Edits to a minibinder against MMS19

The target was the MMS19 nucleotide excision repair protein of Oxyrrhis marina.

Target sequence, possibly a single domain: MATIQTMVAWENDCSVQREGGRVLHDLADHYAAAVVDANGNAALMQGLEKHLSDAETVVAILGAIHRLTFHEAARRDFRRRGAVALAADLAREAQTAEVQSSAKRVLRRLVDGPV

Starting binder: NKLLVRMLRFFIMVLEKMLAPPEKLSESAKRLLREIIEVVGELLKAYYAIVPEPSEEVKEMKKKYKKYKKEAAKV

Co-folded model of the target and the binder:
């Protein structure tokens, strides 16, 4: 899980967060449990919060979060970390339609189903 | 295929950042550098086992990997 370690180490580098988010998005289909076990949820939340002004980075990270929310342990963990409020804020204050739709997808996943 | 190329692209970018000036890496950064070198080697091996005709992008990344592996060994 060198991707997650790298995102943590380069938290202030927008390119690292954007491209790392895209890698985790692709990994989430088959390796969601491993991503969660390596603290991928925390890294994604940190990257999102640090780079809220970069629409491409926000979309990339939200895509990864969205795929991970199909894994129940990951969905509960994202709720615990405050992803509902953050996704709601992003959808409300979206810079682009793509940010808005991505944030709404995540928000729907986090609010539907058992808490 | 897509995942392998995306991971290669990501880690090559990171290697460029770690090995560019300025000159100091912490001990934890050196350990991460060595781990990333290993991962890229494994990803290239997997790519070439699956894809009979590597793209020009991947050939370039392989050249960069060989260069960065040599540079990392000096650290």
């Amino acid at each position: 899980m060198a991707t997650i370690q790298t995102m943590v180490a380069w938290e202030n580098d927008c390119s690292v967060q954007r491209e790392g988010g895209r890698v985790l998005h692709d990994l989430a289909d088959h390796y969601a449990a491993a991503v969660v076990d390596a603290n991928g949820n925390a890294a994604l939340m940190q990257g999102l919060e640090k780079h809220l002004s970069d629409a491409e980075t926000v979309v990339a990270i939200l895509g990864a979060i969205h795929r991970l929310t199909f894994h129940e342990a990951a969905r509960r963990d994202f709720r615990r970390r405050g992803a509902v409020a953050l996704a709601a804020d992003l959808a409300r204050e979206a810079q682009t339609a793509e940010v808005q739709s991505s944030a709404k997808r995540v928000l729907r996943r986090l609010v539907d189903g058992p808490v | 295929n897509k995942l392998l190329v995306r991971m290669l692209r990501f880690f090559i970018m990171v290697l460029e950042k770690m090995l560019a000036p300025p000159e100091k890496l912490s001990e934890s950064a050196k350990r991460l550098l060595r781990e990333i070198i290993e991962v890229v080697g494994e990803l290239l091996k997997a790519y070439y086992a699956i894809v009979p005709e590597p793209s020009e992008e991947v050939k370039e990344m392989k050249k960069k990997y060989k260069k960065y592996k040599k540079e990392a060994a000096k650290v």

Every structure and every statement about binding here came from a computed prediction of the interface, not from a measurement.

1. Lys17→Met with Ile36→Val in the binder was expected to lower affinity for the target. In the parent sequence, Lys17 on helix 1 lay against target Val16 and formed a salt bridge with target Asp13, while Ile36 on helix 2 only grazed target Thr6. The variant could not be placed reliably. Losing the charge pair was a plausible cause, though the edits were not separated, and neither was kept.

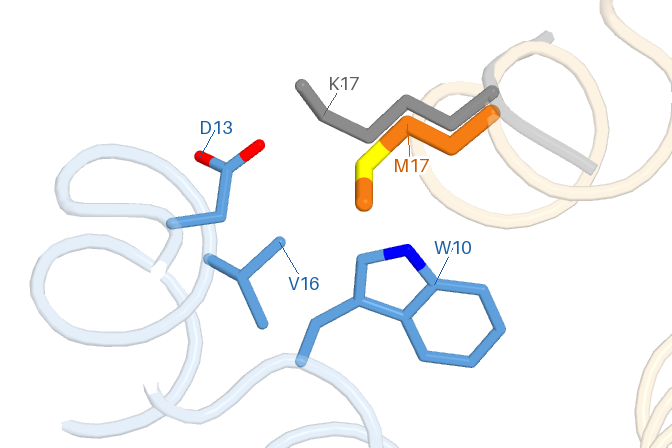
Lys17→Met near target Trp10, Asp13 and Val16, with the old side chain in gray, the new one in orange and target residues in blue. Each close-up shows one of several predicted models, with close polar atoms joined by dashes; only those that persist from model to model count as bonds in the text.

2. Per the model, binding after Glu35→Tyr stayed about level with the parent sequence. On helix 2, the glutamate had brushed target Ala2 and Gln5, whereas the tyrosine rested against Ala2. Binder Lys17 also reached target Trp10, but binder Leu32 left Gln5. These changes may have offset one another, and the edit was not carried forward.

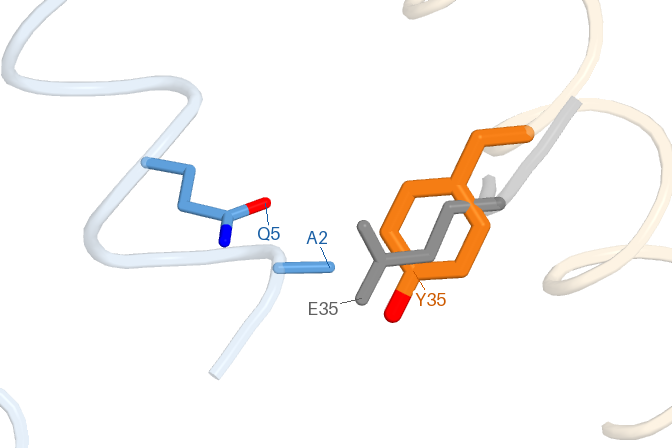
Glu35→Tyr beside target Ala2 and Gln5.

3. With Phe10→Ala and Met18→Val, the binder was predicted to hold the target more loosely. On helix 1, Phe10 had nestled among target Thr3, Thr6, Val16, Glu19, Gly20 and Val23, and Met18 had leaned on target Trp10. No dependable pose emerged. Alanine probably could not fill the ring's space, although shortening Met18 may also have mattered. The parent sequence stood.

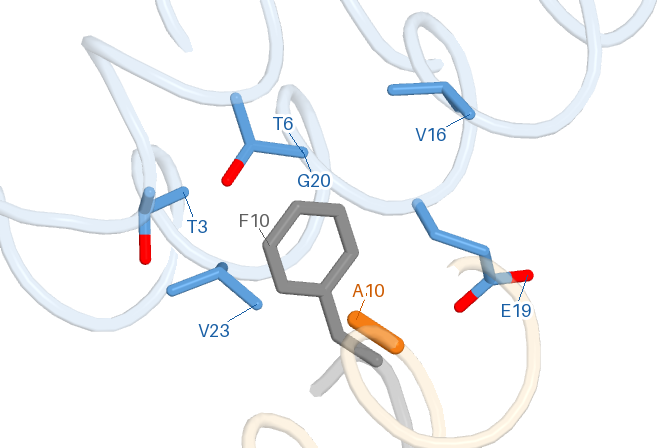
Phe10→Ala among target Thr3, Thr6, Val16, Glu19, Gly20 and Val23.

4. Modeled next was Met7→Gln with Glu35→Arg, which appeared to enhance binding greatly. On helix 1, Gln7 settled against target Val23, which methionine had only skimmed, and Arg35 made a hydrogen bond to target Gln5. Binder Lys17 gained a hydrogen bond to target Ser15, while binder Leu32 lost its contact with Gln5. Arginine's reach and donor groups may have suited the Gln5 amide, but neither edit could be credited alone. Both entered the parent sequence.

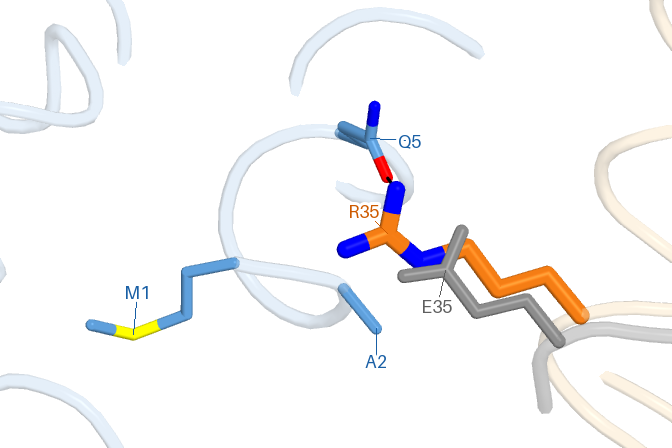
Glu35→Arg near target Met1, Ala2 and Gln5.

5. Phe11→Thr with Val14→Ala, both on helix 1, was expected to lower affinity sharply. Phe11 had covered target Ala2 and Thr3, but threonine made no lasting contact. Val14 had sat against target Thr6, which alanine scarcely reached. Binder Gln7 also left target Val23, though binder Leu32 returned to target Gln5. The smaller side chains probably left this target helix poorly covered, and both were discarded.

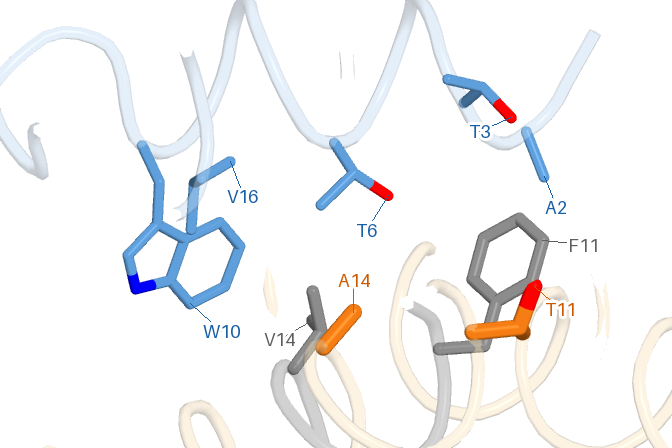
Phe11→Thr and Val14→Ala with target Ala2, Thr3, Thr6, Trp10 and Val16.

6. Per the model, binding after Gln7→Phe fell far below that of the parent sequence. Glutamine had rested on target Val23, and the variant gave no trustworthy pose from which to read new contacts. A nonpolar ring might seem a natural partner for valine, but its bulk or the loss of the polar amide may have been unsuitable here. Gln7 stayed.

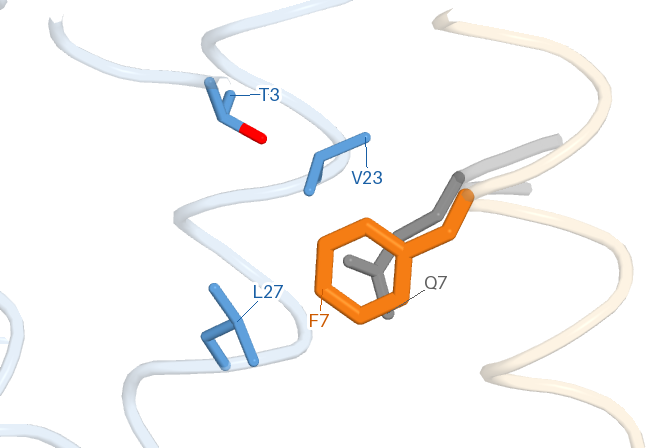
Gln7→Phe near target Thr3, Val23 and Leu27.

7. As for Phe11→Gln with Ile36→Leu, this variant was predicted to bind far more loosely. Gln11 only skimmed target Ala2, Thr3 and Thr6, and Leu36, like the isoleucine, remained at the margin. Binder Val39 picked up target Ala2, while binder Gln7 lost target Val23. A flexible amide was probably a poor substitute for the broad face of a ring, though the leucine could have contributed. Neither edit was retained.

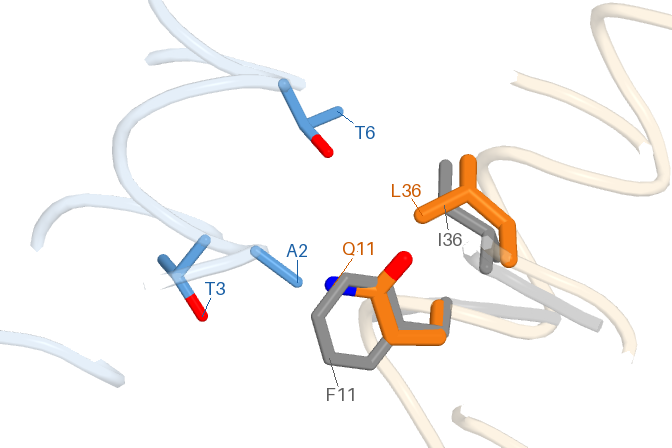
Phe11→Gln and Ile36→Leu beside target Ala2, Thr3 and Thr6.

8. The modeled edits were Ala29→Leu and Lys70→Glu, and they appeared to enhance binding. On helix 2, Ala29 had made no stable contact, whereas leucine reached target Trp10. Position 70 on helix 3 had no steady partner on the target with either charge, and binder Lys17 lost its hydrogen bond to target Ser15. Nonpolar contact with the indole ring was one possible explanation, and an indirect effect of the charge reversal was another. Both edits were carried forward.

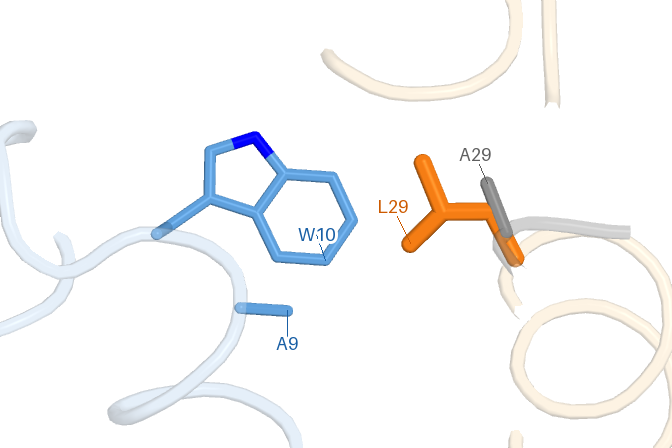
Ala29→Leu beside target Ala9 and Trp10.

9. Arg6→Met with Phe11→Gln was expected to reduce affinity greatly. On helix 1, Arg6 had lain against target Arg22 and Val23 and formed a salt bridge with target Asp26. Methionine touched Arg22 and Asp26 and removed the positive charge close to Arg22, but gave up the bridge. Gln11 again made only glancing contacts. Either loss could have outweighed the restored hydrogen bond from binder Lys17 to target Ser15, and the parent sequence was unchanged.

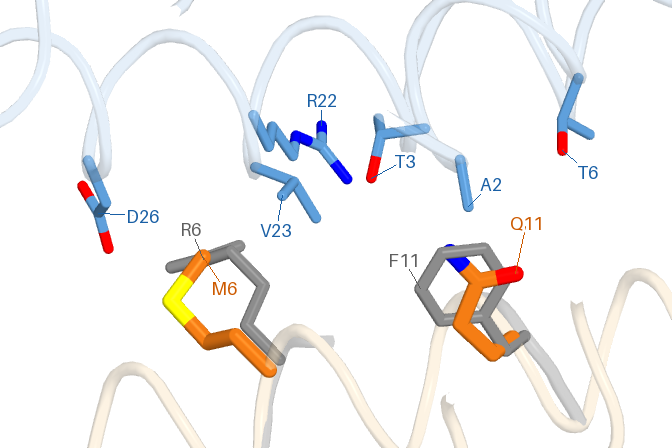
Arg6→Met and Phe11→Gln with target Ala2, Thr3, Thr6, Arg22, Val23 and Asp26.

10. Per the model, binding after Phe10→Asp and Phe11→Asn moved steeply downward. With both rings of helix 1 replaced by short polar groups, the binder had no reliable placement. Their packing was presumably lost, and Asp10 in the old pose would have put a negative charge near target Val16, Val23 and the acidic Glu19. Both phenylalanines stayed.

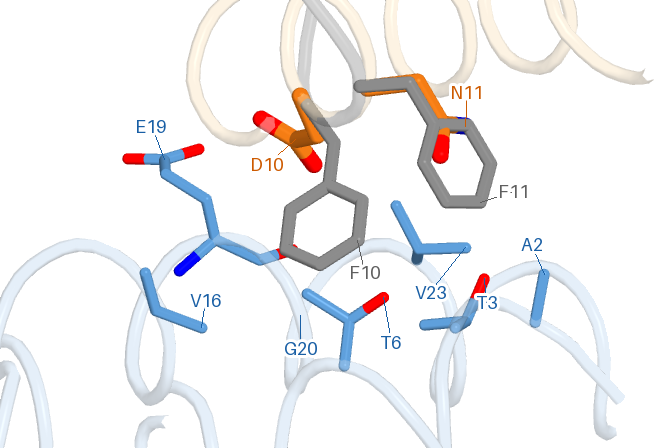
Phe10→Asp and Phe11→Asn, laid onto the parent sequence's pose, with target Ala2, Thr3, Thr6, Val16, Glu19, Gly20 and Val23.

11. With Arg35→Val and Ile36→Leu, the binder was predicted to hold the target less tightly. In this parent sequence, Arg35 only brushed target Met1, Ala2 and Gln5, and valine kept no steady contact. Leu36 grazed target Ala2 and Thr6, and binder Arg6 added packing against target Asp26. These small shifts did not clearly explain the result, though valine's lower helix propensity may have played a part. The edits were dropped.

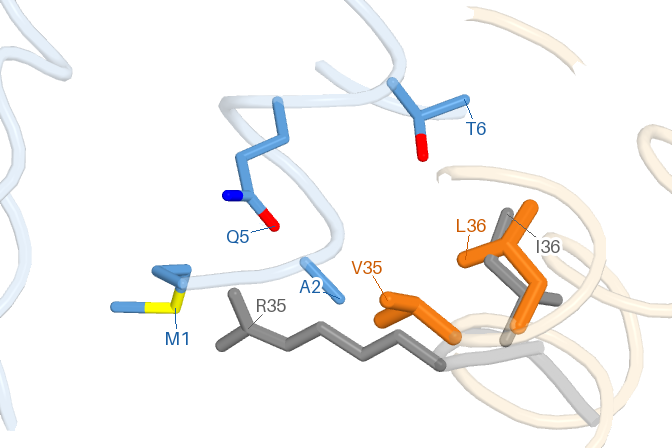
Arg35→Val and Ile36→Leu near target Met1, Ala2, Gln5 and Thr6.

12. Leu29→Asp was modeled alone, and it appeared to improve binding. Leucine had rested on target Trp10, whereas aspartate only skirted Ala9 and Trp10. Elsewhere, the charge of binder Arg6 no longer sat close to that of target Arg22. The local contacts did not account for the gain, but it suggested that leucine's packing had been dispensable. Asp29 joined the parent sequence.

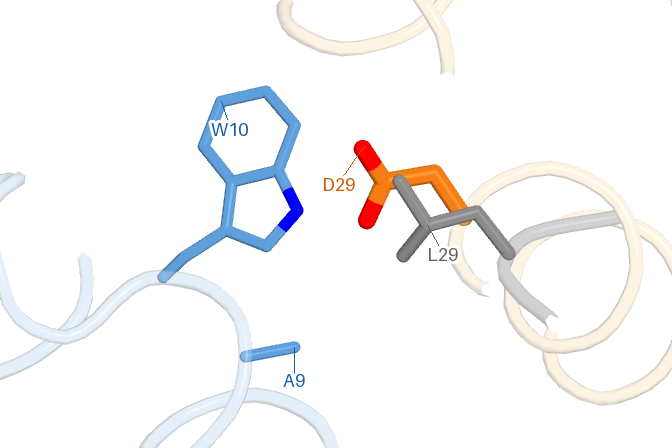
Leu29→Asp beside target Ala9 and Trp10.

13. Phe11→Ile in the binder was expected to lower affinity by a wide margin. Isoleucine hardly reached target Ala2 and lost Thr3. Binder Arg6 and Met13 stopped packing against target Arg22 and Ser15, respectively, although binder Lys17 bonded to Ser15 and binder Val39 met Ala2. Hydrophobicity alone thus seemed insufficient at position 11, where the ring's size and shape probably mattered. The edit was not kept.

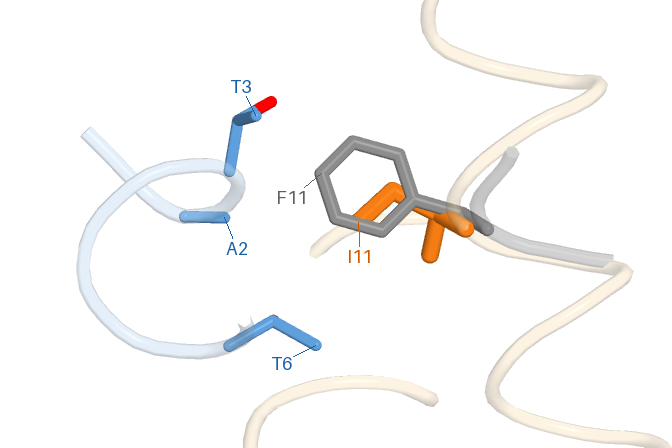
Phe11→Ile near target Ala2, Thr3 and Thr6.

14. Per the model, binding after Phe11→Ala dropped far below that of the parent sequence. The methyl group made no lasting contact where the ring had covered target Ala2 and Thr3. Binder Lys17 regained its hydrogen bond to target Ser15, evidently too little to compensate. This single edit pointed to the ring's own packing as important, and Phe11 remained.

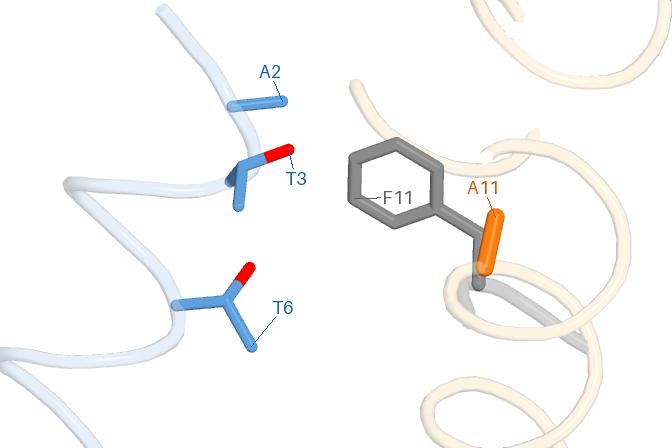
Phe11→Ala near target Ala2, Thr3 and Thr6.

15. As for Arg6→Met with Ile36→Tyr, the variant was predicted to bind much more loosely. Met6 preserved the packing against target Arg22, Val23 and Asp26, but not the salt bridge. Tyr36 pressed against target Thr6 and hydrogen-bonded to it, while binder Val14 reached target Trp10 and binder Lys17 bonded to target Ser15. The missing bridge may have outweighed these additions, or the bulky tyrosine may have carried its own cost. Neither edit was adopted.

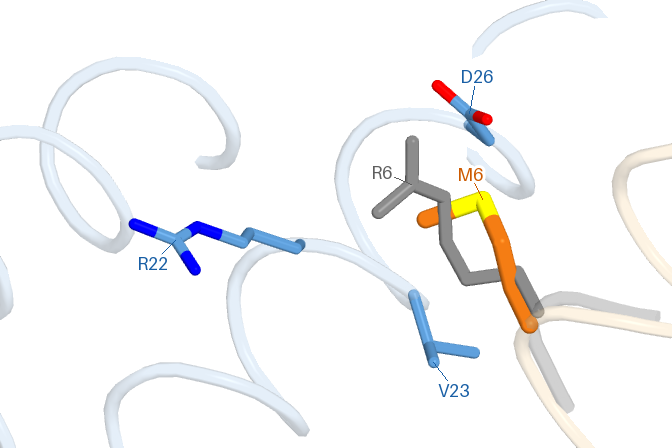
Arg6→Met beside target Arg22, Val23 and Asp26.

16. The edit modeled here was Gln7→Leu, and it appeared to impair binding severely. Glutamine only grazed target Val23 in this parent sequence, while leucine sat against it, so the contacts did not explain the loss. Together with the phenylalanine variant and the earlier replacement of methionine, the result suggested a preference for a polar side chain here. Gln7 was retained.

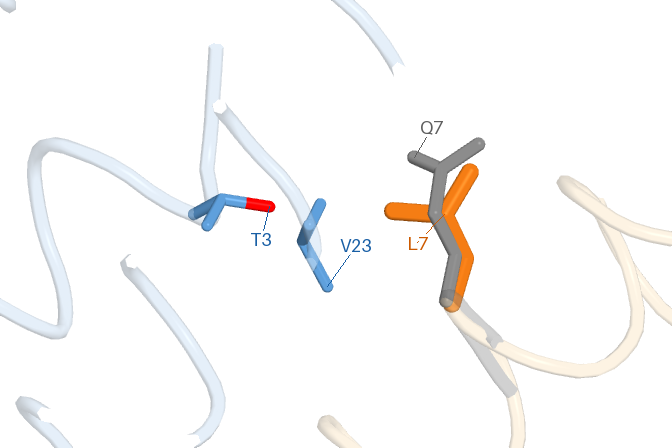
Gln7→Leu near target Thr3 and Val23.

The best design overall was variant 12, predicted to bind far better than the starting binder, from which it differed by Met7→Gln, Ala29→Asp, Glu35→Arg and Lys70→Glu.

Final binder: NKLLVRQLRFFIMVLEKMLAPPEKLSESDKRLLRRIIEVVGELLKAYYAIVPEPSEEVKEMKKKYKKYKEEAAKV

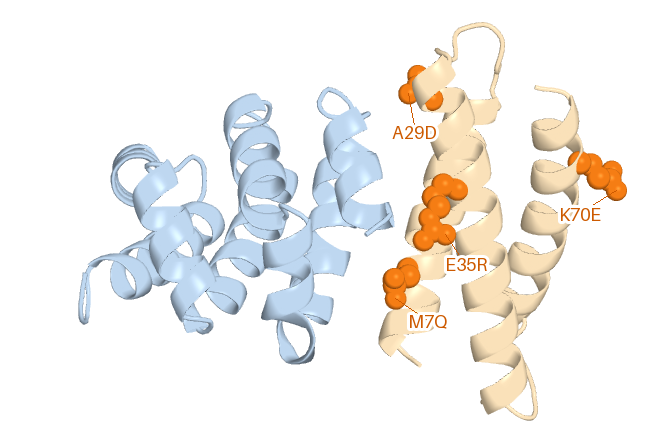
The whole final complex, with the target in pale blue, the binder in pale orange and the side chains that differ from the start as orange spheres.

The predictions favored an interface carried by binder helix 1, with two aromatic rings at its center: Phe10 between the target helices bearing Thr6 and Gly20, and Phe11 over target Ala2 and Thr3. The evidence was firmest for Phe11, which was edited alone. Around them, the nonpolar binder residues Leu3, Met13, Val14 and Met18 met target Leu27, Val16, Thr6 and Trp10, respectively. Positive side chains flanked the rings, binder Arg6 pairing with target Asp26 and binder Lys17 with target Asp13, although neither was tested in isolation.

At the edges of the binder's interface, the predictions favored glutamine at position 7 and aspartate over leucine at 29, while Arg35 and Glu70 were supported only by paired edits. They argued against smaller or polar replacements for the rings, against leucine or phenylalanine at 7 and, more tentatively, against removing either salt bridge or changing Ile36. Extra contact at the rim was not by itself a sign of better predicted binding.